The binder, an antibody Fv, covers a patch of a putative transmembrane protein from Alphaproteobacteria: a largely polar loop, the helix that follows it, and a nearby strand and second helix.

Target: MLSALNTARRSDGQGPLVISESLCRAALSHARDLAGQGLVGHRGTDGSTPAMRAPRTGFDGRVLGEVVARAPDHEVSVLRDWLDQPESRAVLLDPQARQMGVARHVTPDGMGWWVLLVGTGGDQG

Starting binder: VH: QVQLKESGPGLVAPSQSLSITCTVSGFSLTKQGVHWVRQPPGKGLEWLGIIDTDGVTFYDSALMSRLSISKDNSKSQVFLKMNSLQSTDTAMYYCASTVVKGNGYRTYWGQGTLVTVSA VL: DVLMTQTPLSLPVSLGDQASISCRSSQILHSGNDPNFLEWYLQKPGQSPKLLIYKISTRSSGVPDRFSGSGSGTDFTLKISGVEAEDLGVYYCFQSLVLPLTFGGGTQLEIK

The two are predicted to dock like this:
């Protein structure tokens, strides 16, 4: 995921992202929440937004955006689909973004629940 | 059902501190965050801050040096404290929470409490 | 901080008219693939604000279908078809994507 996204970012004239472990943990927590809801969206069942969830896992920067998906288990498809949609693409290619976190939760029916966060000014962990 | 109710001092002198209590019912403070919003008389809504389920707080940038939000989960109470009051802090003060219900969201507001800062 | 600018500040109408209220953000609100960050509130005189629209265009429970929301990027619109007396008051947009969360300045819907 990271390498492919950084290739797309370089092609767009943007700087590379690095993995934030804290953003990955926040992404995983939300992916599990989405699976429990059976819906994709940015709002948690507790009313939380991405910017509120990231500090829970120790991210000390600013969240710039989030993308979510419900899709079968292959990450190359998910990234391609996000990059093909203007609003998701804008999150992934944000000029200010420096860190990312990504997670997948797979339910027993084989469905993948994907969350990717981008941020800036954080500690990579 | 979901209810929020603010209780504040009414009249406060300049340079003193404001303390307001939001008492909630119909949901647990461990499951929903609570926002604070104020409205000066005849003016618009101003978001002040939030305390989330884990007790993490976020504040308005201009006011953050004077604001403190805390809570007591067992008493179902959220507290707003503001220091160094000025006449421009005269406002109706609200607490609010967004509750997920089924496929939608509802936002519940208290009735508000008027705080007047006057010599 | 994201500044939310509403126009007009005052909107006089006759009952039965269509009303349109604009909200513009100072930066692009990157929703990703869920618009759950842009809301509209109505505050009637002497009352607390009440949620009308969330997710840019989804009506809250009990809100009549004469209310509709739309928009993307920096430009968002609330429309009211066939204004009724109970619609009078001040309308606020609100963004919950970027901390600190911010309201628009308000639009007063009033009788001509």
């Amino acid at each position: 995921m990271l390498s492919a996204l950084n290739t797309a970012r370089r092609s767009d004239g943007q700087g590379p992202l690095v993995i934030s472990e804290s953003l990955c943990r926040a992404a995983l927590s939300h992916a599990r929440d989405l699976a429990g809801q059976g819906l994709v969206g940015h709002r948690g069942t507790d009313g939380s937004t991405p910017a509120m969830r990231a500090p829970r896992t120790g991210f000390d920067g600013r969240v710039l955006g989030e993308v979510v998906a419900r899709a079968p288990d292959h990450e190359v498809s998910v990234l391609r689909d996000w990059l093909d949609q203007p609003e998701s693409r804008a999150v992934l290619l944000d000029p200010q973004a420096r860190q990312m976190g990504v997670a997948r939760h797979v339910t027993p029916d084989g469905m993948g629940w994907w969350v990717l966060l981008v941020g800036t000014g954080g500690d990579q962990g | 059902q979901v209810q929020l109710k603010e209780s504040g001092p009414g009249l406060v002198a300049p340079s003193q501190s404001l303390s307001i209590t939001c008492t909630v019912s119909g949901f647990s403070l461990t499951k929903q965050g609570v926002h604070w919003v104020r409205q000066p008389p005849g003016k618009g809504l101003e978001w002040l801050g939030i305390i989330d389920t884990d007790g993490v707080t976020f504040y308005d940038s201009a006011l953050m040096s004077r604001l403190s939000i805390s809570k007591d989960n067992s008493k179902s109470q959220v507290f707003l404290k503001m220091n160094s009051l000025q006449s421009t802090d005269t406002a109706m003060y609200y607490c609010a929470s967004t509750v997920v219900k089924g496929n939608g969201y509802r936002t519940y507001w208290g009735q508000g409490t008027l705080v007047t800062v006057s010599a | 901080d994201v500044l939310m600018t509403q126009t007009p500040l005052s909107l006089p109408v006759s009952l039965g008219d269509q009303a349109s209220i604009s909200c513009r953000s100072s930066q692009i609100l990157h929703s990703g693939n869920d618009p759950n960050f842009l809301e509209w509130y109505l505050q009637k005189p002497g009352q607390s604000p009440k949620l009308l629209i969330y997710k840019i265009s989804t009506r809250s429970s009990g809100v009549p279908d004469r209310f509709s929301g739309s928009g993307s990027g920096t430009d968002f619109t609330l429309k009211i078809s066939g204004v009724e007396a109970e619609d009078l008051g001040v309308y606020y947009c609100f963004q919950s994507l970027v901390l600190p969360l911010t309201f628009g300045g308000g639009t007063q819907l009033e009788i001509k």

HC and LC mark the binder's heavy and light chains, each numbered sequentially; unprefixed residues belong to the target. All structures are modelled, and every effect on binding comes from a computed interface score rather than a measurement. Each mutant is built on the reference, the best design so far.

What do HC D54R, HC V100I and HC Y105S do together?

Result: The mutant comes out far behind in the prediction. In the reference, HC D54 grazes R56, while HC V100 and HC Y105 in CDR-H3 rest on T45 and R43. The mutant cannot be placed reliably; repulsion between the new arginine and R56 is one possible cause.

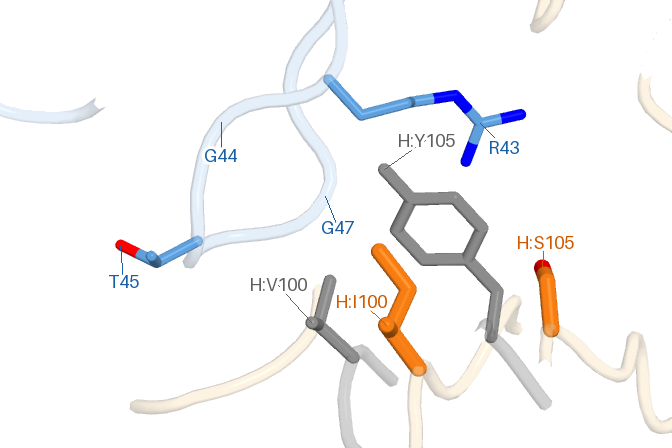
HC V100I and HC Y105S near R43 and T45, with old side chains gray, new ones orange and target residues blue. Each close-up shows one of several predicted models, with close polar atoms joined by dashes; the description keeps to bonds found in a majority of the models.

How does HC T53F, in CDR-H2, fare?

Result: It is predicted to impair binding greatly. The threonine lightly touches D46 and R56. A phenyl ring may be too bulky here, though no dependable model shows this.

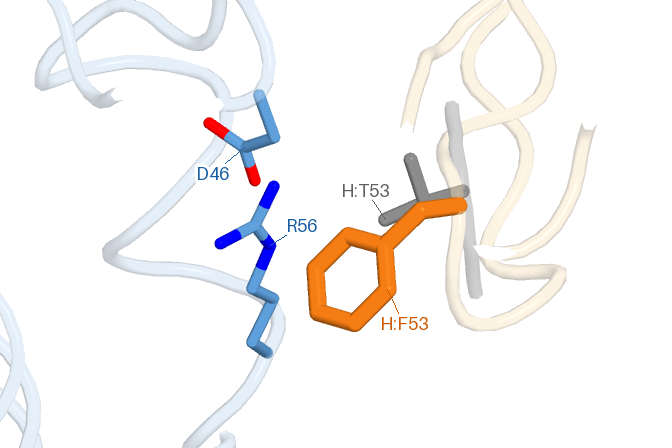
HC T53F beside D46 and R56.

What follows from HC N103T, in CDR-H3?

Result: The prediction is about level, and the reference stays. Threonine lies against L39, which asparagine only brushes, but the closer contact brings no clear benefit.

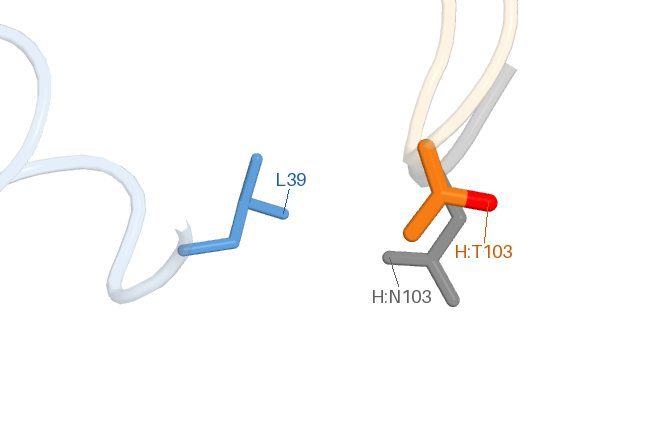
HC N103T beside L39.

What about combining HC Q32R, HC V100K and LC S96Y?

Result: The predicted effect is strongly negative. HC Q32 normally rests on D46 and HC V100 on T45, while LC S96 skims R43 and T49. Extra bulk and positive charge near R43 may be unwelcome, but the mutant's placement is uncertain and no change is isolated.

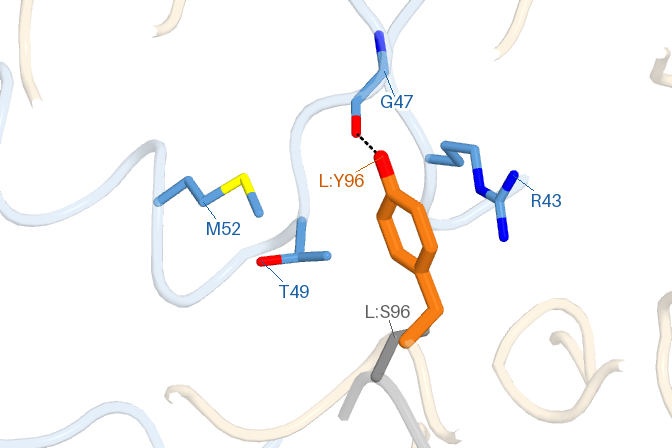
LC S96Y among R43, G47, T49 and M52.

What happens with LC E39G, in CDR-L1?

Result: This mutant is far inferior by the score. Glycine cannot make the glutamate's salt bridge to R43, and no convincing complex emerges. That charge pair probably anchors the target's loop.

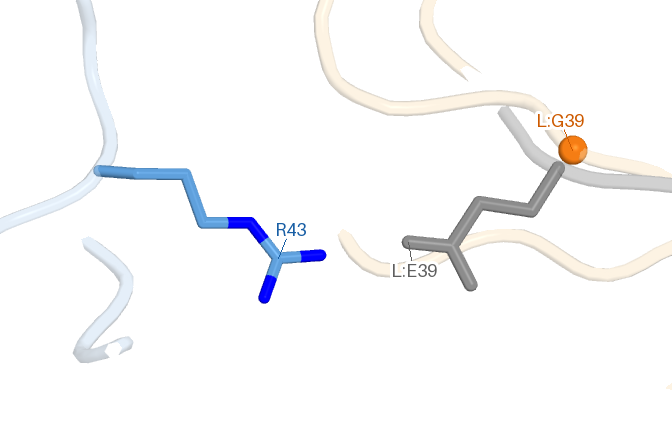
LC E39G beside R43.

How do HC Q32Y, HC Y105K and LC N33Q perform together?

Result: They are predicted to impair binding severely. In the reference, HC Q32 meets D46, HC Y105 meets R43, and LC N33 hydrogen-bonds to the V68 backbone. A longer amide might misalign that bond, but with three changes and no reliable structure, the cause stays open.

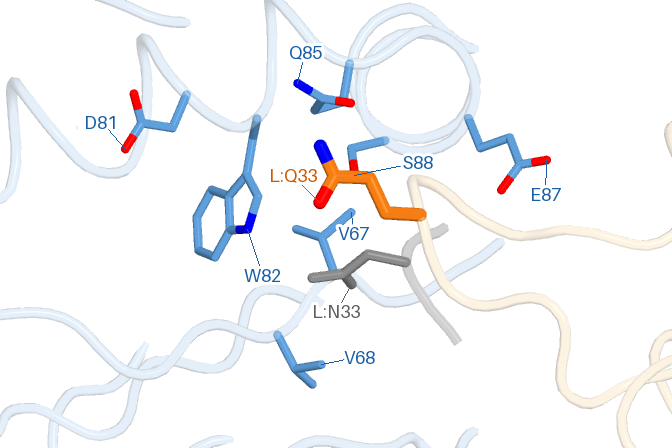
LC N33Q, laid onto the reference pose, near V67, V68, E87 and S88.

Where does HC D52G, in CDR-H2, land?

Result: It lands far behind in the prediction. The aspartate's salt bridge to R56 is removed, and the binder finds no trustworthy placement. Glycine gives up both charge and bulk while loosening the backbone, and any of these could matter.

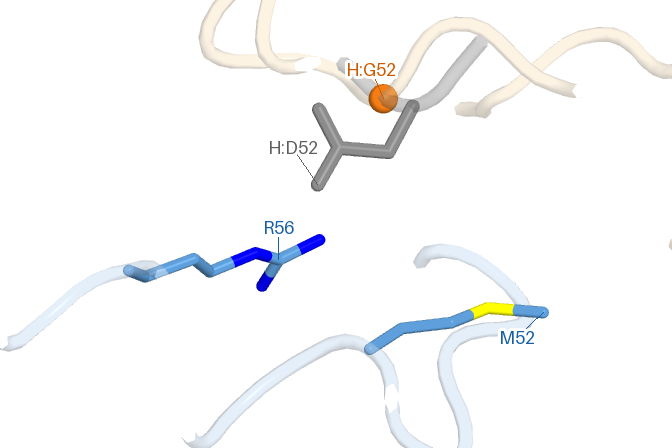
HC D52G beside M52 and R56.

What do HC D52L, LC S31L and LC D34E do together?

Result: The mutant comes out ahead in the prediction and becomes the reference. HC L52 trades the salt bridge for packing against M52 and R56, suggesting that filling this space can substitute for charge.

In CDR-L1, LC S31 hydrogen-bonds to H42 and E87; its replacement leucine instead lies against P50 and G65 and pairs backbone to backbone with E66. LC E34 still hydrogen-bonds to H42 and now reaches V40. Elsewhere, HC G33 gains a backbone bond to D46, while HC Q32 loses its packing there. No single change can be credited.

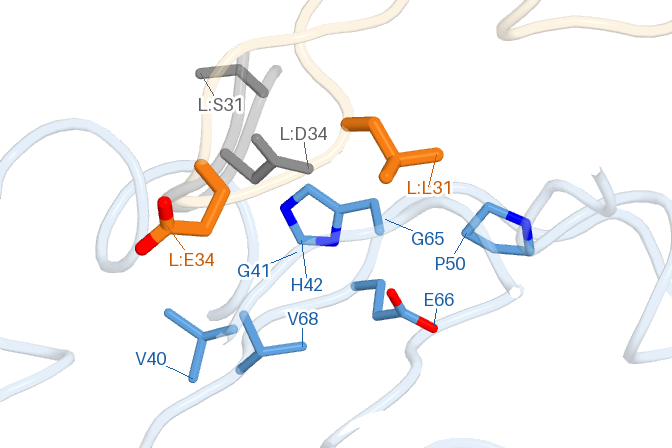
LC S31L and LC D34E with V40, H42, P50, G65 and E66.

What comes of HC Q32V, HC L52H and LC F37Y?

Result: The predicted effect is negative. HC V32 remains marginal near D46, and HC H52 still meets M52 and R56. LC Y37 keeps the phenylalanine's contacts with H42 and P50 but loses T49, and HC F58 parts from M52. More polar side chains may fit these surfaces less well, though their effects cannot be separated.

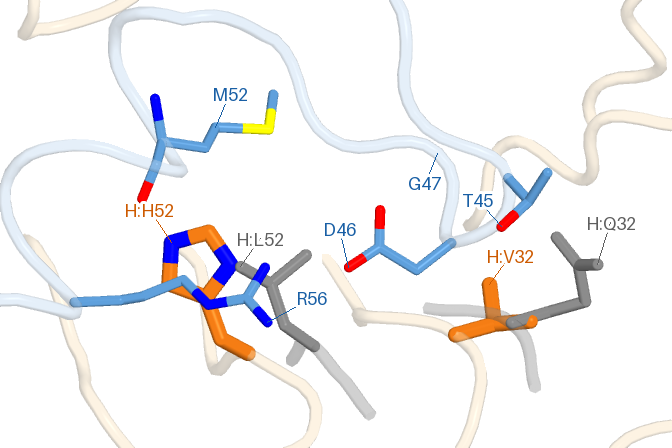
HC L52H and HC Q32V near D46, M52 and R56.

How does LC F37D, in CDR-L1, compare?

Result: It roughly ties by the score and is not kept. The ring's packing against H42, T49 and P50 gives way to a salt bridge with R43, so one interaction may offset the other.

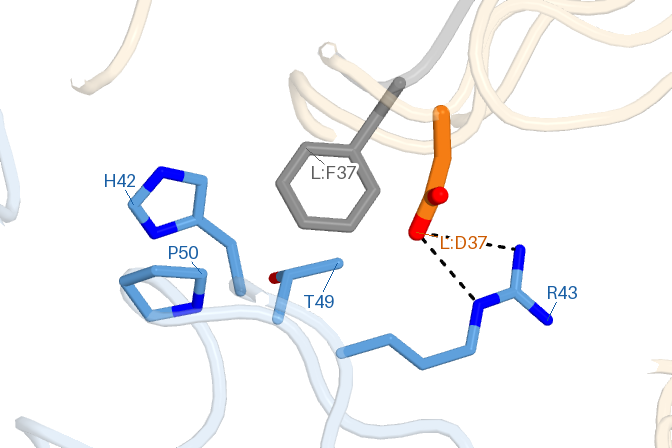
LC F37D among H42, R43, T49 and P50.

What does LC L97A, in CDR-L3, do?

Result: It is predicted to improve binding and is carried forward. Leucine only grazes T49 and A51, and alanine grazes A51 alone. HC V56 gains contact with R56, while LC H30 loses its packing with E87 and LC L31 with P50. The binder may settle differently, but the local contacts do not explain the gain.

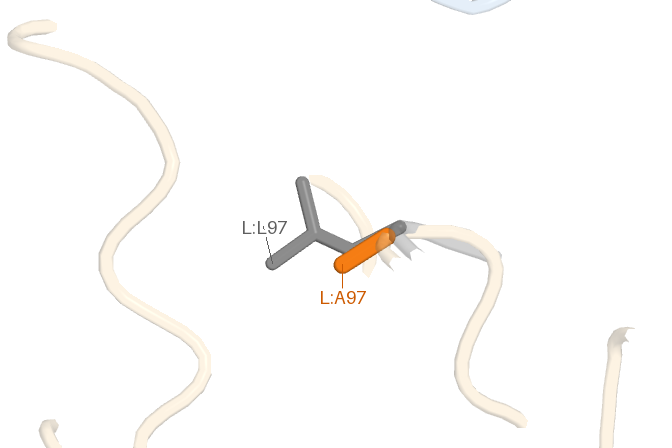
LC L97A, with no target residue near enough to draw.

What about HC Y105S on its own?

Result: Predicted binding is essentially unchanged, so the tyrosine stays. Serine gives up the ring's contact with R43, while HC D54 gains one with R56. The ring appears dispensable in this reference, although that need not hold in the starting design.

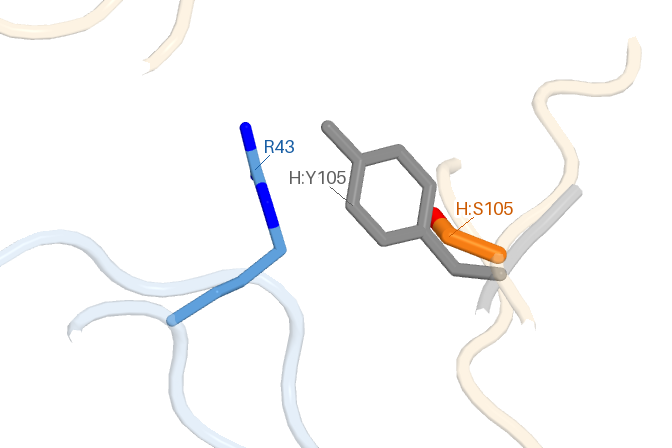
HC Y105S beside R43.

How does HC N103L fare?

Result: The predicted effect is neutral, and the change is dropped. Like threonine earlier, leucine makes fuller contact with L39 than asparagine does, suggesting that covering L39 is worth little.

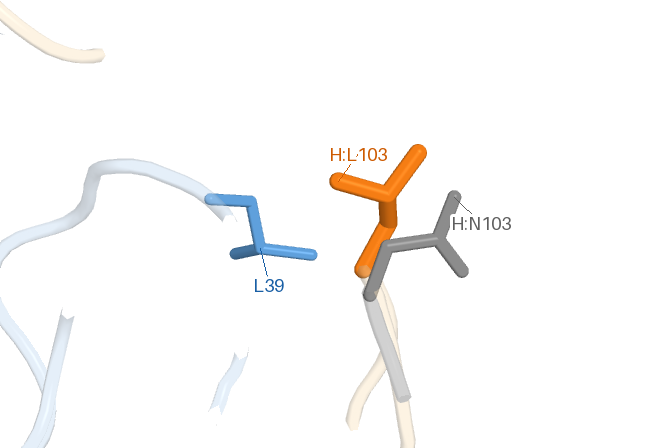
HC N103L beside L39.

What follows from HC F58E, LC H30L and LC S96D?

Result: The mutant is inferior by the score. LC D96 turns a hydrogen bond with R43 into a salt bridge, and LC L30 meets P50 where histidine skims L64. However, HC E58 loses the phenylalanine's contacts with M52 and P55, and packing against R56 and A51 is lost elsewhere. A charge facing the nonpolar helix surface plausibly outweighs the gains, though it is not tested alone.

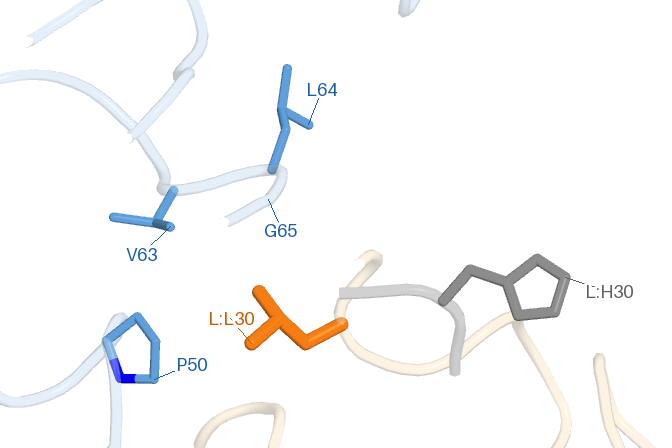
LC H30L near P50, L64 and G65, with the old binder laid onto the new pose.

What happens with LC N33D, in CDR-L1?

Result: It comes out behind in the prediction. Asparagine hydrogen-bonds to H42 and the V68 backbone and touches V67 and S88. Aspartate retains only H42 and S88, and neighbouring LC E34 loses its hold on V40, G41 and H42. The likely reason is that a carboxylate cannot donate a hydrogen bond as the amide can.

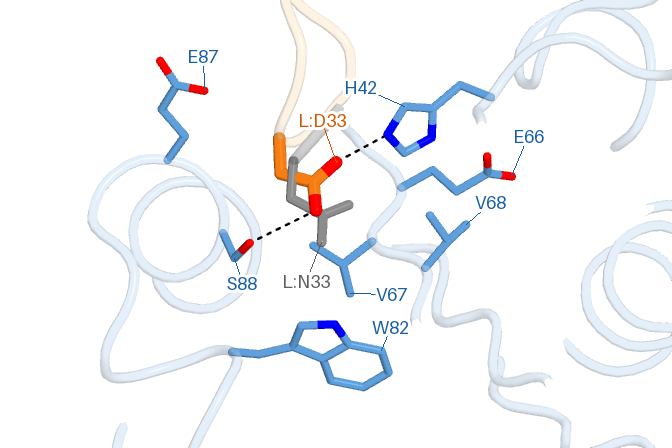
LC N33D among H42, V67, V68 and S88.

Where does HC F58L, in CDR-H2, land?

Result: It is superior by the score and becomes the reference. Leucine preserves the contacts with M52 and P55. Meanwhile, HC Q32 settles against D46, HC D54 against R56, and HC Y105 hydrogen-bonds to R43. A smaller side chain that remains nonpolar may let the heavy chain seat more closely.

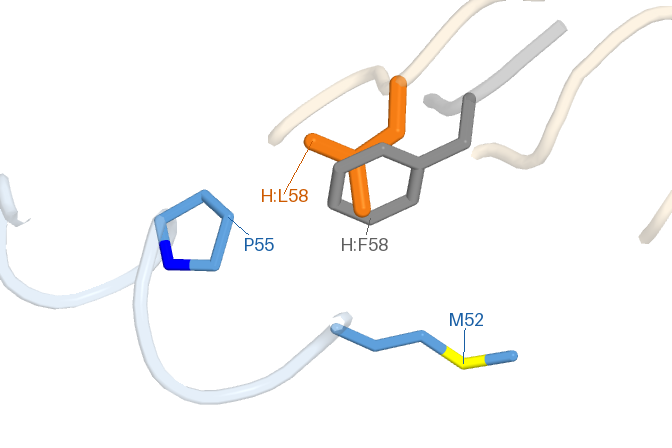
HC F58L beside M52 and P55.

This mutant is the best overall, carrying HC D52L, HC F58L, LC S31L, LC D34E and LC L97A. It comes out far ahead of the start in the prediction, with moderate confidence in its modelled interface.

Final binder: VH: QVQLKESGPGLVAPSQSLSITCTVSGFSLTKQGVHWVRQPPGKGLEWLGIILTDGVTLYDSALMSRLSISKDNSKSQVFLKMNSLQSTDTAMYYCASTVVKGNGYRTYWGQGTLVTVSA VL: DVLMTQTPLSLPVSLGDQASISCRSSQILHLGNEPNFLEWYLQKPGQSPKLLIYKISTRSSGVPDRFSGSGSGTDFTLKISGVEAEDLGVYYCFQSAVLPLTFGGGTQLEIK

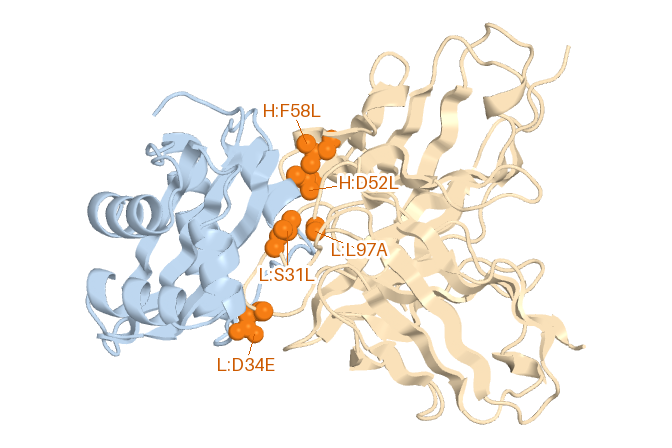
The whole final complex, with the target pale blue, the binder pale orange and side chains that differ from the start as orange spheres.

Against the target's helix, the predictions favor medium-sized nonpolar side chains: HC L52 and HC L58, supported by HC I50, HC V56 and LC L99, cover A51, M52, P55 and R56. They also favor acidic partners for the arginines, most clearly LC E39 for R43, with HC D54 pairing with R56. Along the strand and loop, they favor the short amide of LC N33, flanked by LC L31 and LC E34, although those two are tested only as part of a group. A small side chain suits LC position 97.

The predictions argue against glycine at LC 39 or HC 52, a bulky ring at HC 53, aspartate at LC 33 and, less certainly, an acid at HC 58 or added positive charge near the arginines. Extra contact with L39 offers no clear predicted gain.